# Fitting a minibinder to sulfhydryl oxidase

The chemical problem at this site on sulfhydryl oxidase was a mixed surface, with aromatic and aliphatic side chains lying among cysteines, acids and bases. Covering the greasy parts of such a surface is favourable, but taking water away from a charged group is costly unless it gains a partner.

Target sequence: MTKENTKQKTSTSKDTPSIVDGTSLANSRSDCPPDVEALGRGTWTLLHSIAASYPESPSKSQQSDLLSFVKLFSKLYPCWVCAEDFTTYMGREVPRVGSRDEFGKWLCGAHNDVNRKLGKPQFDCSRWQERWRTGWNDGRCD

Starting minibinder, 65 residues: NYTLSEVIDAVIEQSFPYADAIEEKFEAAFEELMEAAAQNGLTEEYSREEIREAFRLQVIDKFFS

A model of the two together, with the target as the first chain:
């Protein structure tokens, strides 16, 4: 039984989204469930953006909320296989919620842990704010 | 001539086209993968445990990378 049609996928020529009219909406398939890669990219973008917006000197309430959020996120993420690895990382490295920089570095470490298992390059976590908050110091994001 | 990664990708796209409850479908998809791997000669190169771990990691790559 040949389950693969080699590559039975919808690699249709996609329209460029340079136009902001209804053509962009049709190409994005905004009325369909998101594909799994869009979910993964969006998730890390959201998590790192939460770190980037987190206060440098957070209140006790803000620290408690962030810790609770990370724990609940790991329970609710729709890829339970992925959540197991994230939960294991949290057991090894308790989230550091005492400042923006500490949490950003903790999250970068979690991201590196996933990428290491996938054989992907490791990110220099001392530069996480250039990547996710301020833009690179060489001005390429300006 | 398909690599393990290519066979896994095909199974992932067939089994998880959208964000669904992965755990509910994971084991059935893995058994389909084992059948496809055998048909492509990959079970001579990789153990069941190795194929399962590769499958798990590629799911993570798609869903959480």
């Amino acid at each position: 039984m040949t389950k693969e049609n080699t590559k039975q996928k919808t690699s249709t020529s996609k329209d460029t989204p340079s136009i902001v009219d209804g053509t962009s909406l049709a190409n994005s398939r905004s009325d369909c469930p998101p594909d799994v890669e869009a979910l993964g990219r969006g998730t890390w973008t959201l998590l790192h953006s939460i770190a980037a917006s987190y206060p440098e000197s957070p209140s006790k309430s803000q620290q408690s909320d962030l810790l609770s959020f990370v724990k609940l996120f790991s329970k609710l993420y729709p890829c339970w296989v992925c959540a197991e690895d994230f939960t294991t990382y949290m057991g090894r490295e308790v989230p550091r919620v005492g400042s923006r920089d500490e949490f950003g570095k903790w999250l970068c470490g979690a991201h590196n842990d996933v990428n290491r298992k996938l054989g992907k390059p490791q990110f220099d976590c001392s530069r996480w704010q250039e990547r996710w908050r301020t833009g690179w110091n060489d001005g390429r994001c300006d | 001539n398909y690599t393990l990664s290519e066979v896994i990708d095909a199974v992932i796209e067939q089994s998880f086209p959208y964000a669904d409850a992965i755990e509910e479908k994971f084991e059935a998809a893995f058994e389909e993968l084992m059948e496809a791997a055998a048909q492509n000669g990959l079970t001579e190169e990789y153990s069941r445990e190795e194929i399962r771990e590769a499958f798990r990691l590629q799911v993570i790559d798609k869903f959480f990378s």

A script chose the edits and made each mutant from the best design so far, called the incumbent here. All structures and binding outcomes were computed predictions, with no experiment behind them. Edits always refer to binder residues.

## Helix 3 and the scaffold around it

In the starting binder, Asp20→Asn with Ile60→Arg reduced predicted binding. The first edit neutralised a loop residue, and the second put a long cation in place of a hydrophobic side chain on helix 3. Neither design could be placed reliably on the target, so there were no contacts to explain the drop, and the start remained the incumbent.

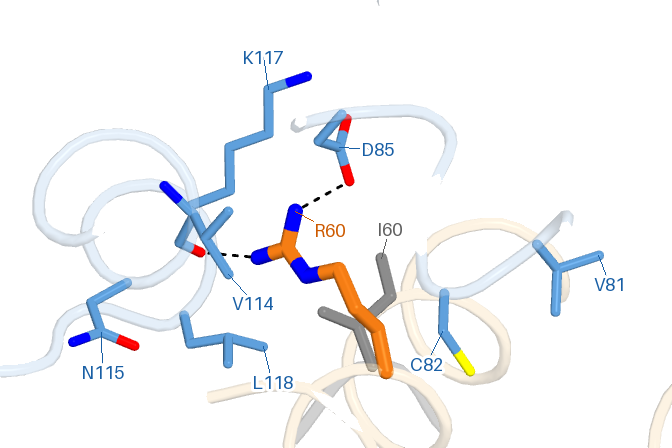
Ile60→Arg is shown with the old side chain gray, the new one orange and target residues, including Val81, Cys82 and Asp85, blue. Dashes in these pictures mark polar contacts in a single prediction; some don't hold up in repeat predictions, and the text doesn't count them.

The Lys62→Met mutant was compared with the incumbent, and its predicted binding was judged worse. Methionine kept most of the length of this helix 3 side chain but removed its charge. With the binding mode still uncertain, the loss could not be traced to a contact.

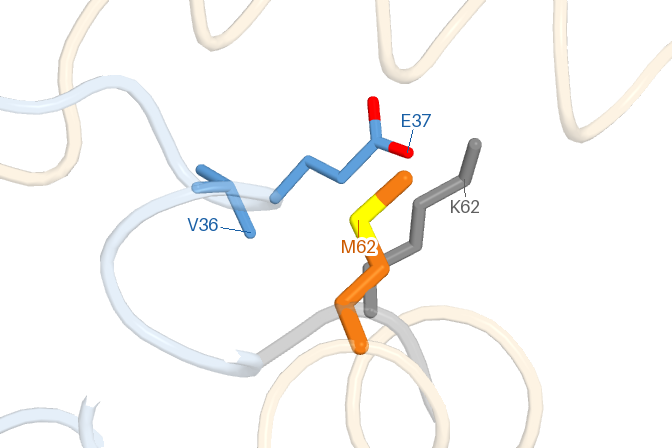
Lys62→Met is shown in an overlay of the two binders, near target Val36 and Glu37.

When introduced into the binder, Glu45→Tyr had essentially no effect on modelled binding. Trading a loop acid for an aromatic ring left the docking as unsettled as before, and the edit was not kept.

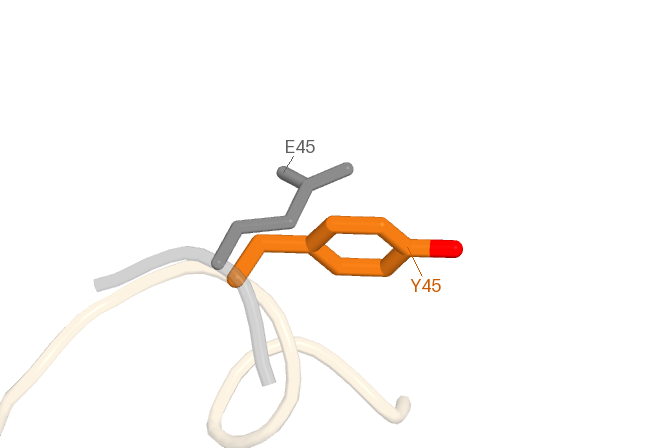
Glu45→Tyr is shown with no target residue close enough to draw.

What Val7→Arg, Arg56→Met and Phe63→Leu did together, basically, was reduce predicted binding. Helix 1 gained a charge, while helix 3 lost a charge and an aromatic ring. No trustworthy complex emerged, so the effects could not be separated, and all were discarded.

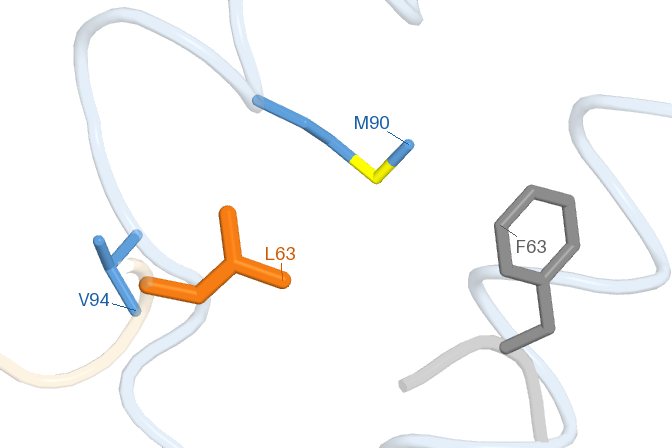
Phe63→Leu is shown in an overlay of the two binders, with target Met90 and Val94.

With Glu13→Ala, Gln39→Met and Arg56→Val, affinity was predicted to increase. This mutant became the incumbent and was the first with a well-defined position on the target. Val56 on helix 3 rested against target Val81, whereas Ala13 on helix 1 and Met39 on helix 2 made no lasting contact. A small hydrocarbon plausibly suited that nonpolar neighbour better than arginine had, although the edits came together and none could take sole credit.

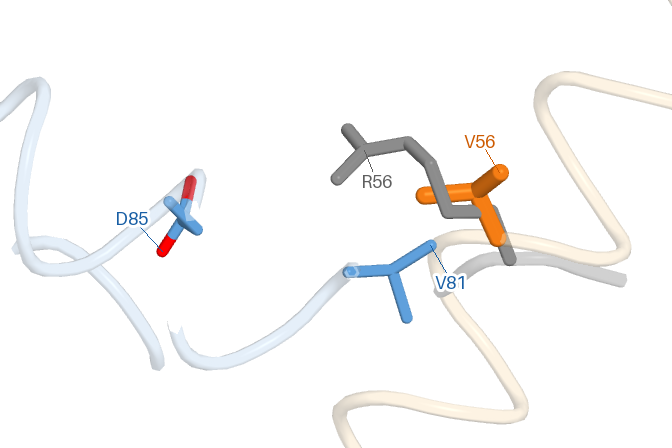
Arg56→Val is shown beside target Val81 and Asp85.

## The C-terminal end and the loop after helix 1

Introduced together, Asp20→Ile, Ile22→Met and Phe63→Arg gave a severely compromised predicted affinity. In the incumbent's loop, Asp20 had only grazed target Pro78, and Ile22 had lain against target Cys79 and Trp80. Phe63 on helix 3 had nestled among target Val36, Cys79 and Cys82, with a backbone hydrogen bond to target Tyr77. The mutant no longer docked convincingly. Forcing a charge into that nonpolar niche was a likely cause, though the loop edits may have contributed.

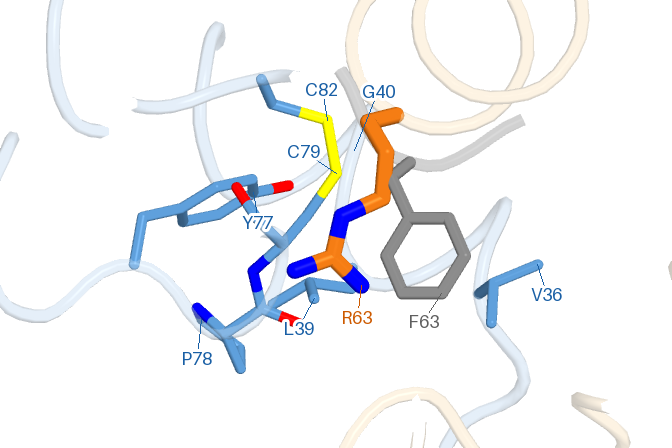
Phe63→Arg is shown in an overlay of the two binders, among target Val36, Tyr77, Cys79 and Cys82.

In this binder, Phe64→His sharply reduced predicted binding. Just past helix 3, Phe64 had filled a pocket lined by target Thr43, Trp44, Phe73, Tyr77, Cys82, Phe86 and Val114, and had made a backbone hydrogen bond to Trp44. With histidine there, the model lost its defined binding mode. Histidine is aromatic too, but it is smaller and its ring nitrogens need polar partners, which this largely hydrophobic pocket probably could not supply.

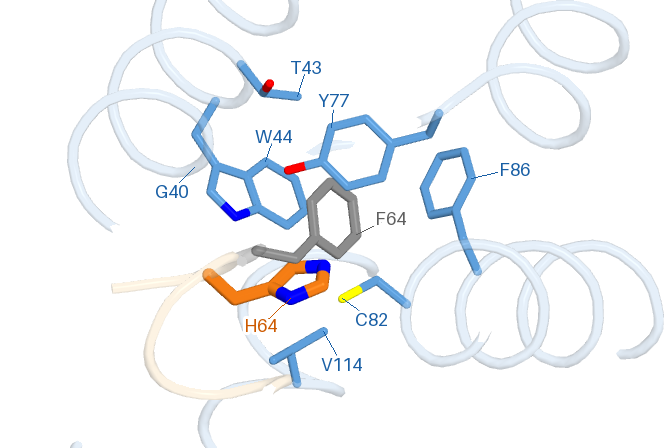
Phe64→His is shown among target Thr43, Trp44, Tyr77, Phe86 and Val114.

Set against the incumbent, the Lys62→Leu mutant was judged far worse in computed binding. Lys62 had lain along target Glu37, forming a salt bridge with it as well as a hydrogen bond between their backbones. The leucine version had no reliable placement. Since methionine had also done poorly here in the starting design, the simplest inference was that the positive charge mattered.

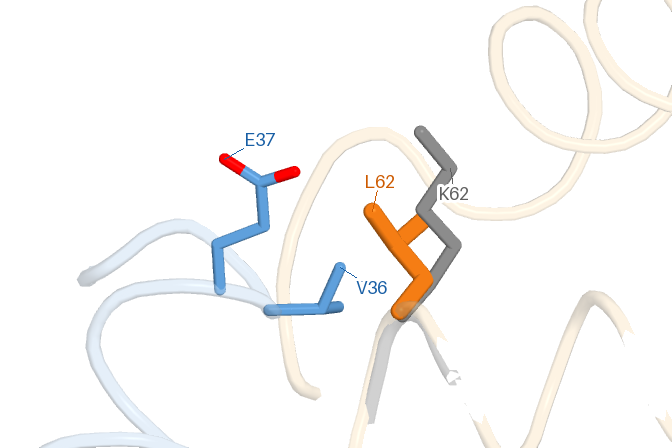
Lys62→Leu is shown next to target Val36 and Glu37.

When introduced as a pair, Tyr18→Arg and Ser65→Glu greatly impaired modelled binding. Tyr18 in the loop had leaned on target Pro33, and the terminal Ser65 had hydrogen-bonded to target Lys120. A glutamate near a lysine might look attractive on paper, but the mutant gave no dependable complex. Either losing the ring against proline or crowding the chain end could have been responsible.

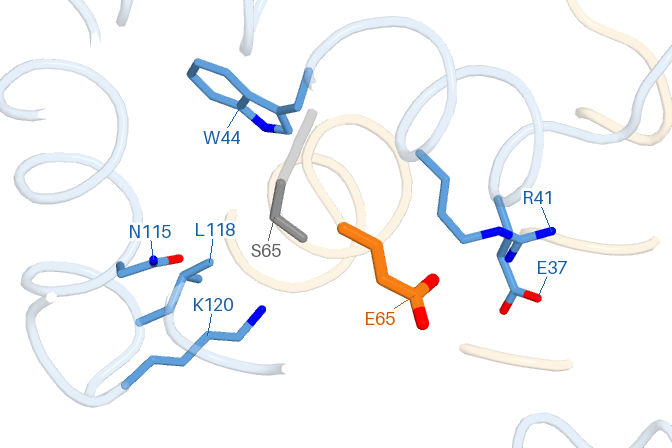
Ser65→Glu is shown with target Glu37, Arg41, Trp44 and Lys120.

What Ala19→Trp, Leu57→Glu and Phe63→Ala did was cut predicted binding drastically. Ala19 had fitted against target Val36 and Leu39, with a main-chain hydrogen bond to target Pro34, and Leu57 had touched target Lys117 and Leu118. The edits added bulk to the loop, charged a hydrophobic contact and stripped the ring from position 63. Any of these could explain why the binder's position became uncertain.

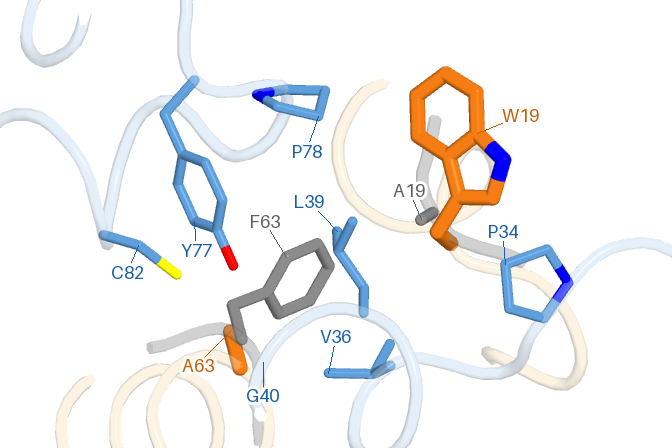
Phe63→Ala and Ala19→Trp are shown with target Pro34, Val36, Leu39, Tyr77 and Cys82.

With Leu57→Met alone, affinity was expected to decrease. Methionine on helix 3 still reached the same target residues, Lys117 and Leu118, so the contacts did not explain the difference. Perhaps the more flexible chain cost more to hold in place. The incumbent kept its leucine.

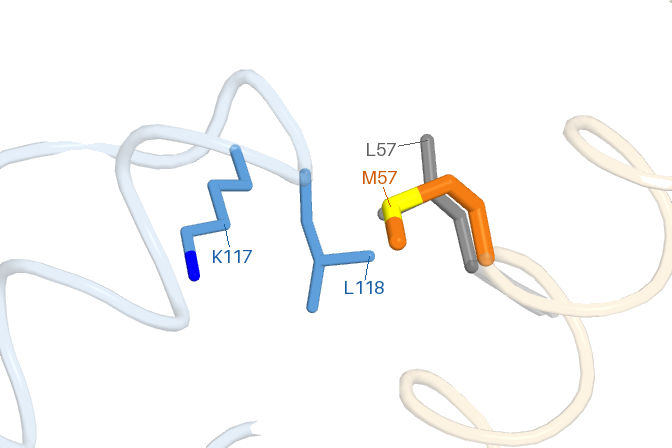
Leu57→Met is shown against target Lys117 and Leu118.

## Around target Trp80 and the adjoining pockets

Introduced into the binder, Glu27→Lys gave an improved predicted affinity, and this mutant became the incumbent. Glutamate at this helix 2 position had scarcely reached target Trp80, whereas lysine settled against it. Lysine's longer hydrocarbon stem can cover an indole ring, and its positive charge suits the electron-rich ring face better than a carboxylate does. Either feature might have helped.

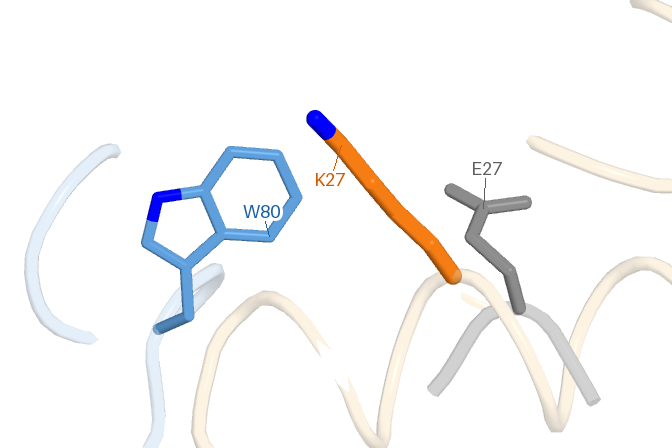
Glu27→Lys is shown beside target Trp80.

In the new incumbent, Glu23→Leu greatly reduced predicted binding. Glu23, a turn earlier on helix 2, had also lain against target Trp80, and the leucine mutant could not be docked with confidence. Leucine would ordinarily seem a good neighbour for tryptophan, so that contact alone did not explain the loss. The glutamate's shape or charge may have mattered.

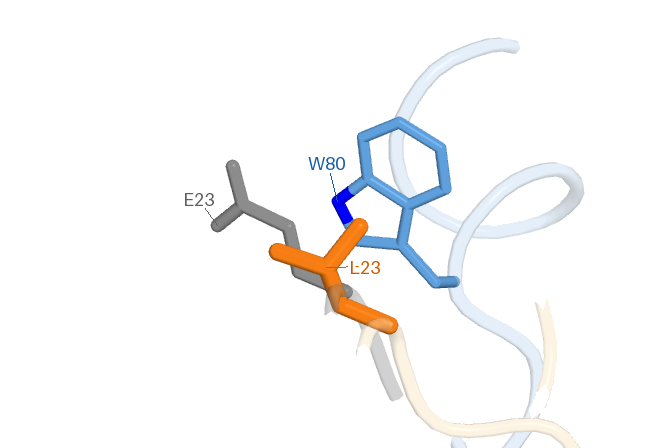
Glu23→Leu is shown beside target Trp80.

The mutant carrying Ala19→His and Glu23→Lys was weighed against the incumbent, and its modelled binding came out far worse. Ala19 had contacted target Val36 and Leu39, and Glu23 target Trp80, but no clear arrangement survived the edits. A bulky ring at position 19 and the removal of Glu23 had each accompanied a large loss before, so both remained suspects.

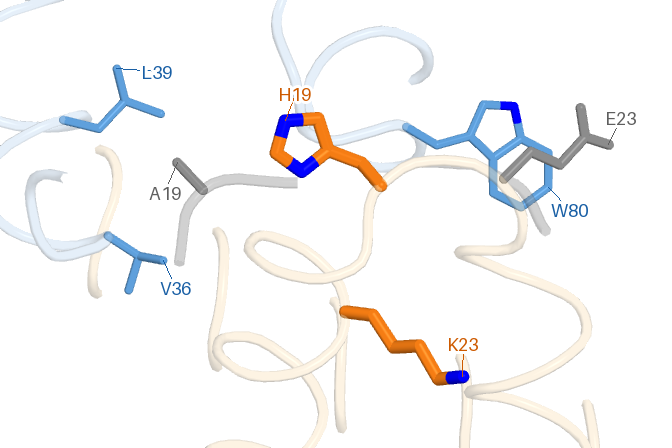
Ala19→His and Glu23→Lys are shown in an overlay of the two binders, with target Val36, Leu39 and Trp80.

When introduced together, Phe63→Glu and Phe64→Met badly impaired predicted binding. They removed both the ring beside target Val36, Cys79 and Cys82 and the ring in the pocket around target Trp44, leaving the complex poorly defined. An acid was probably as unwelcome at position 63 as a base, and methionine, though hydrophobic, may not have filled the space of a flat ring.

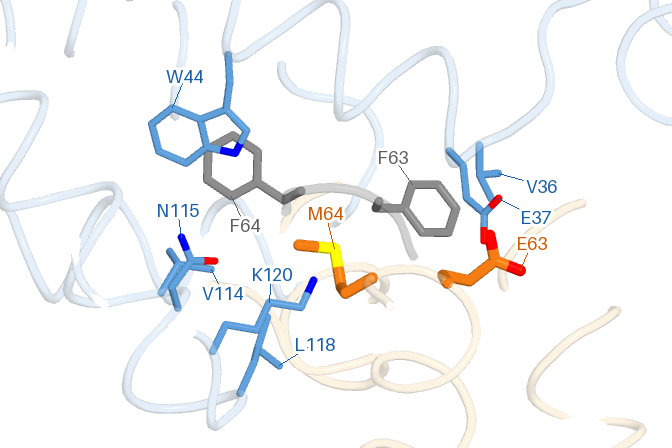
Phe64→Met and Phe63→Glu are shown in an overlay of the two binders, with target Val36, Glu37, Trp44 and Val114.

What Ile22→Ser, Glu23→Lys and Val56→Arg did, in short, was lower computed binding steeply. In this incumbent Ile22 had only brushed target Trp80, while Glu23 had pressed against it and Val56 had covered target Val81. The mutant found no settled position. The return of arginine at position 56 fitted the idea that valine was useful there, but the loss of Glu23 confounded the comparison.

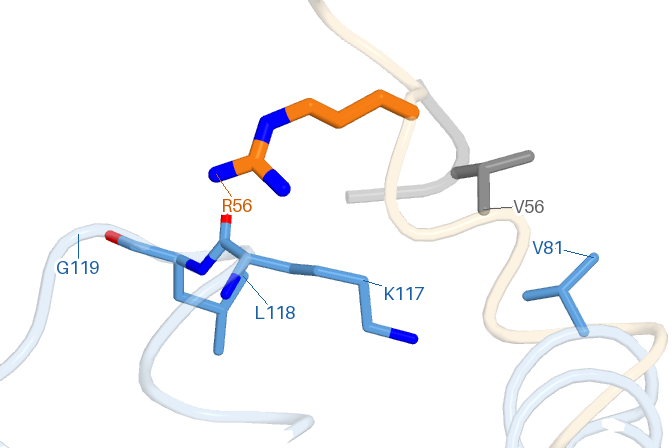
Val56→Arg is shown in an overlay of the two binders, with target Val81, Lys117 and Leu118.

## The interface rim and helix 1

With Ala19→Pro, affinity was predicted to rise, and the edit was carried forward. Proline kept alanine's contacts with target Val36 and Leu39 and added packing against target Pro34. Its compact ring apparently offered extra nonpolar surface where tryptophan and histidine may have been too large. By restricting the backbone, it may also have steadied the loop.

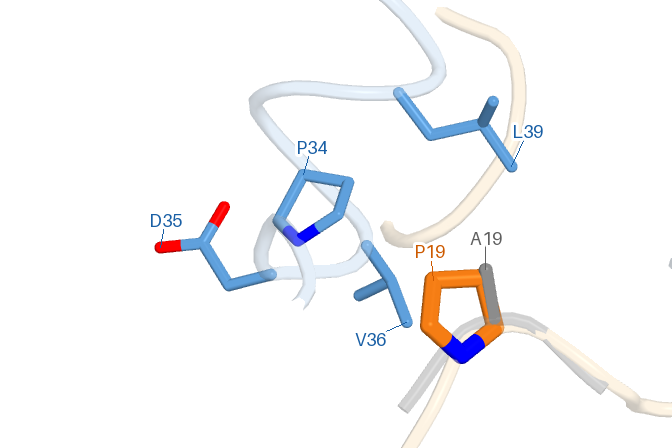
Ala19→Pro is shown with target Pro34, Asp35, Val36 and Leu39.

Introduced into helix 1, Ser5→Glu gave a much weaker predicted affinity. Ser5 had made no consistent contact with the target, yet the mutant lost its defined placement, so the contacts offered no explanation. An added negative charge on an already acidic binder might have acted at a distance, but that was only a guess.

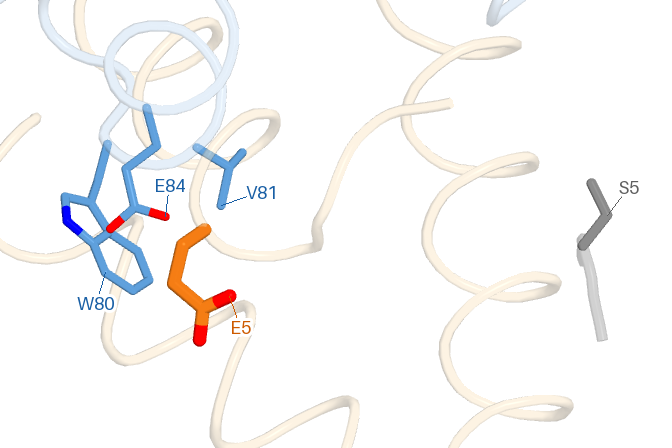
Ser5→Glu is shown in an overlay of the two binders, with target Trp80, Val81 and Glu84.

In this binder, Ile22→Ser with Asp61→Glu boosted predicted binding, and both edits were kept. Ile22 had made glancing contact with target Pro78 and Trp80, and serine only skimmed Trp80. On helix 3, Glu61 still lay against target Leu118 but lacked the salt bridge that aspartate had made with target Lys120. Binder Pro19 also lost its contact with target Val36. The contacts therefore did not account for the gain, and neither edit was tested alone. Serine at position 22 was evidently tolerable here, which pointed to its companions as the likelier culprits in the earlier triple mutant.

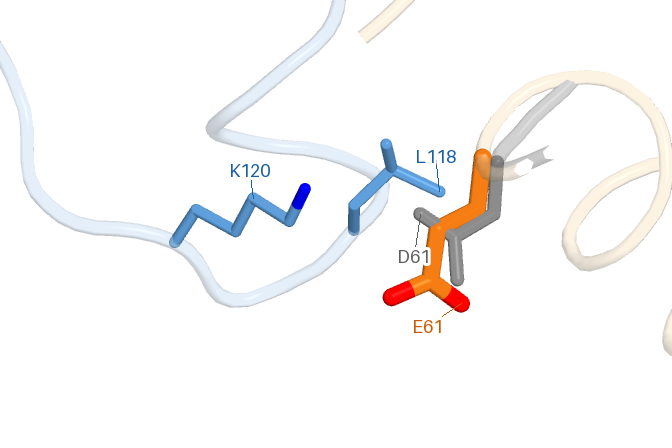
Asp61→Glu is shown with target Leu118 and Lys120.

## The interface as a whole

That mutant was the best design overall, with a confidently modelled interface and far better predicted binding than the start. It carried Glu13→Ala, Ala19→Pro, Ile22→Ser, Glu27→Lys, Gln39→Met, Arg56→Val and Asp61→Glu.

Final sequence: NYTLSEVIDAVIAQSFPYPDASEEKFKAAFEELMEAAAMNGLTEEYSREEIREAFVLQVIEKFFS

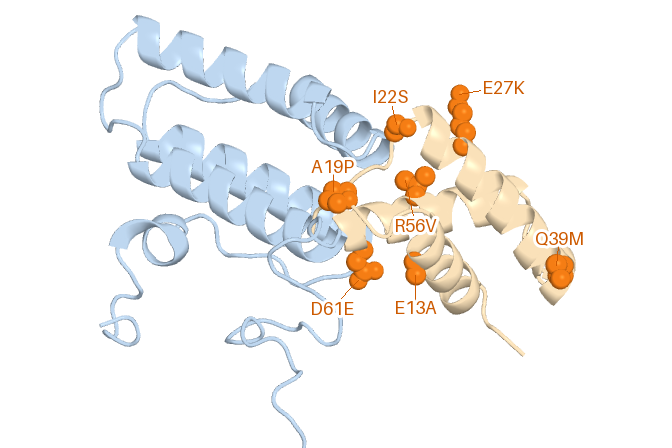
The whole final complex is shown with the target pale blue, the binder pale orange and the side chains that differ from the start as orange spheres.

The predictions favoured a hydrophobic centre built on the binder's Phe63 and Phe64, the first against target Val36, Leu39, Cys79 and Cys82, and the second in the aromatic pocket around target Trp44. Aliphatic side chains on helix 3 extended it, with Val56, Val59 and Ile60 gathered around target Val81 and Leu57 on target Leu118. Beside these, the preferred design had a positive Lys62 paired with target Glu37, Glu61 against target Leu118 and a small polar Ser65 bonded to target Lys120.

On the loop side, the models favoured a compact proline at binder position 19, with Tyr18 against target Pro33 and the backbone of Ala21 bonded to target Pro78 and Trp80. That tryptophan was best covered by the binder's Glu23, Phe26 and Lys27, a mix of charged and aromatic side chains.

Single edits argued against a polar ring at binder position 64, an uncharged residue at 62, methionine at 57, leucine at 23 and glutamate at 5. Less directly, since the evidence came from combined edits, the predictions also disfavoured bulky rings at 19, arginine at 56 or 60, and the loss of the phenyl ring at 63.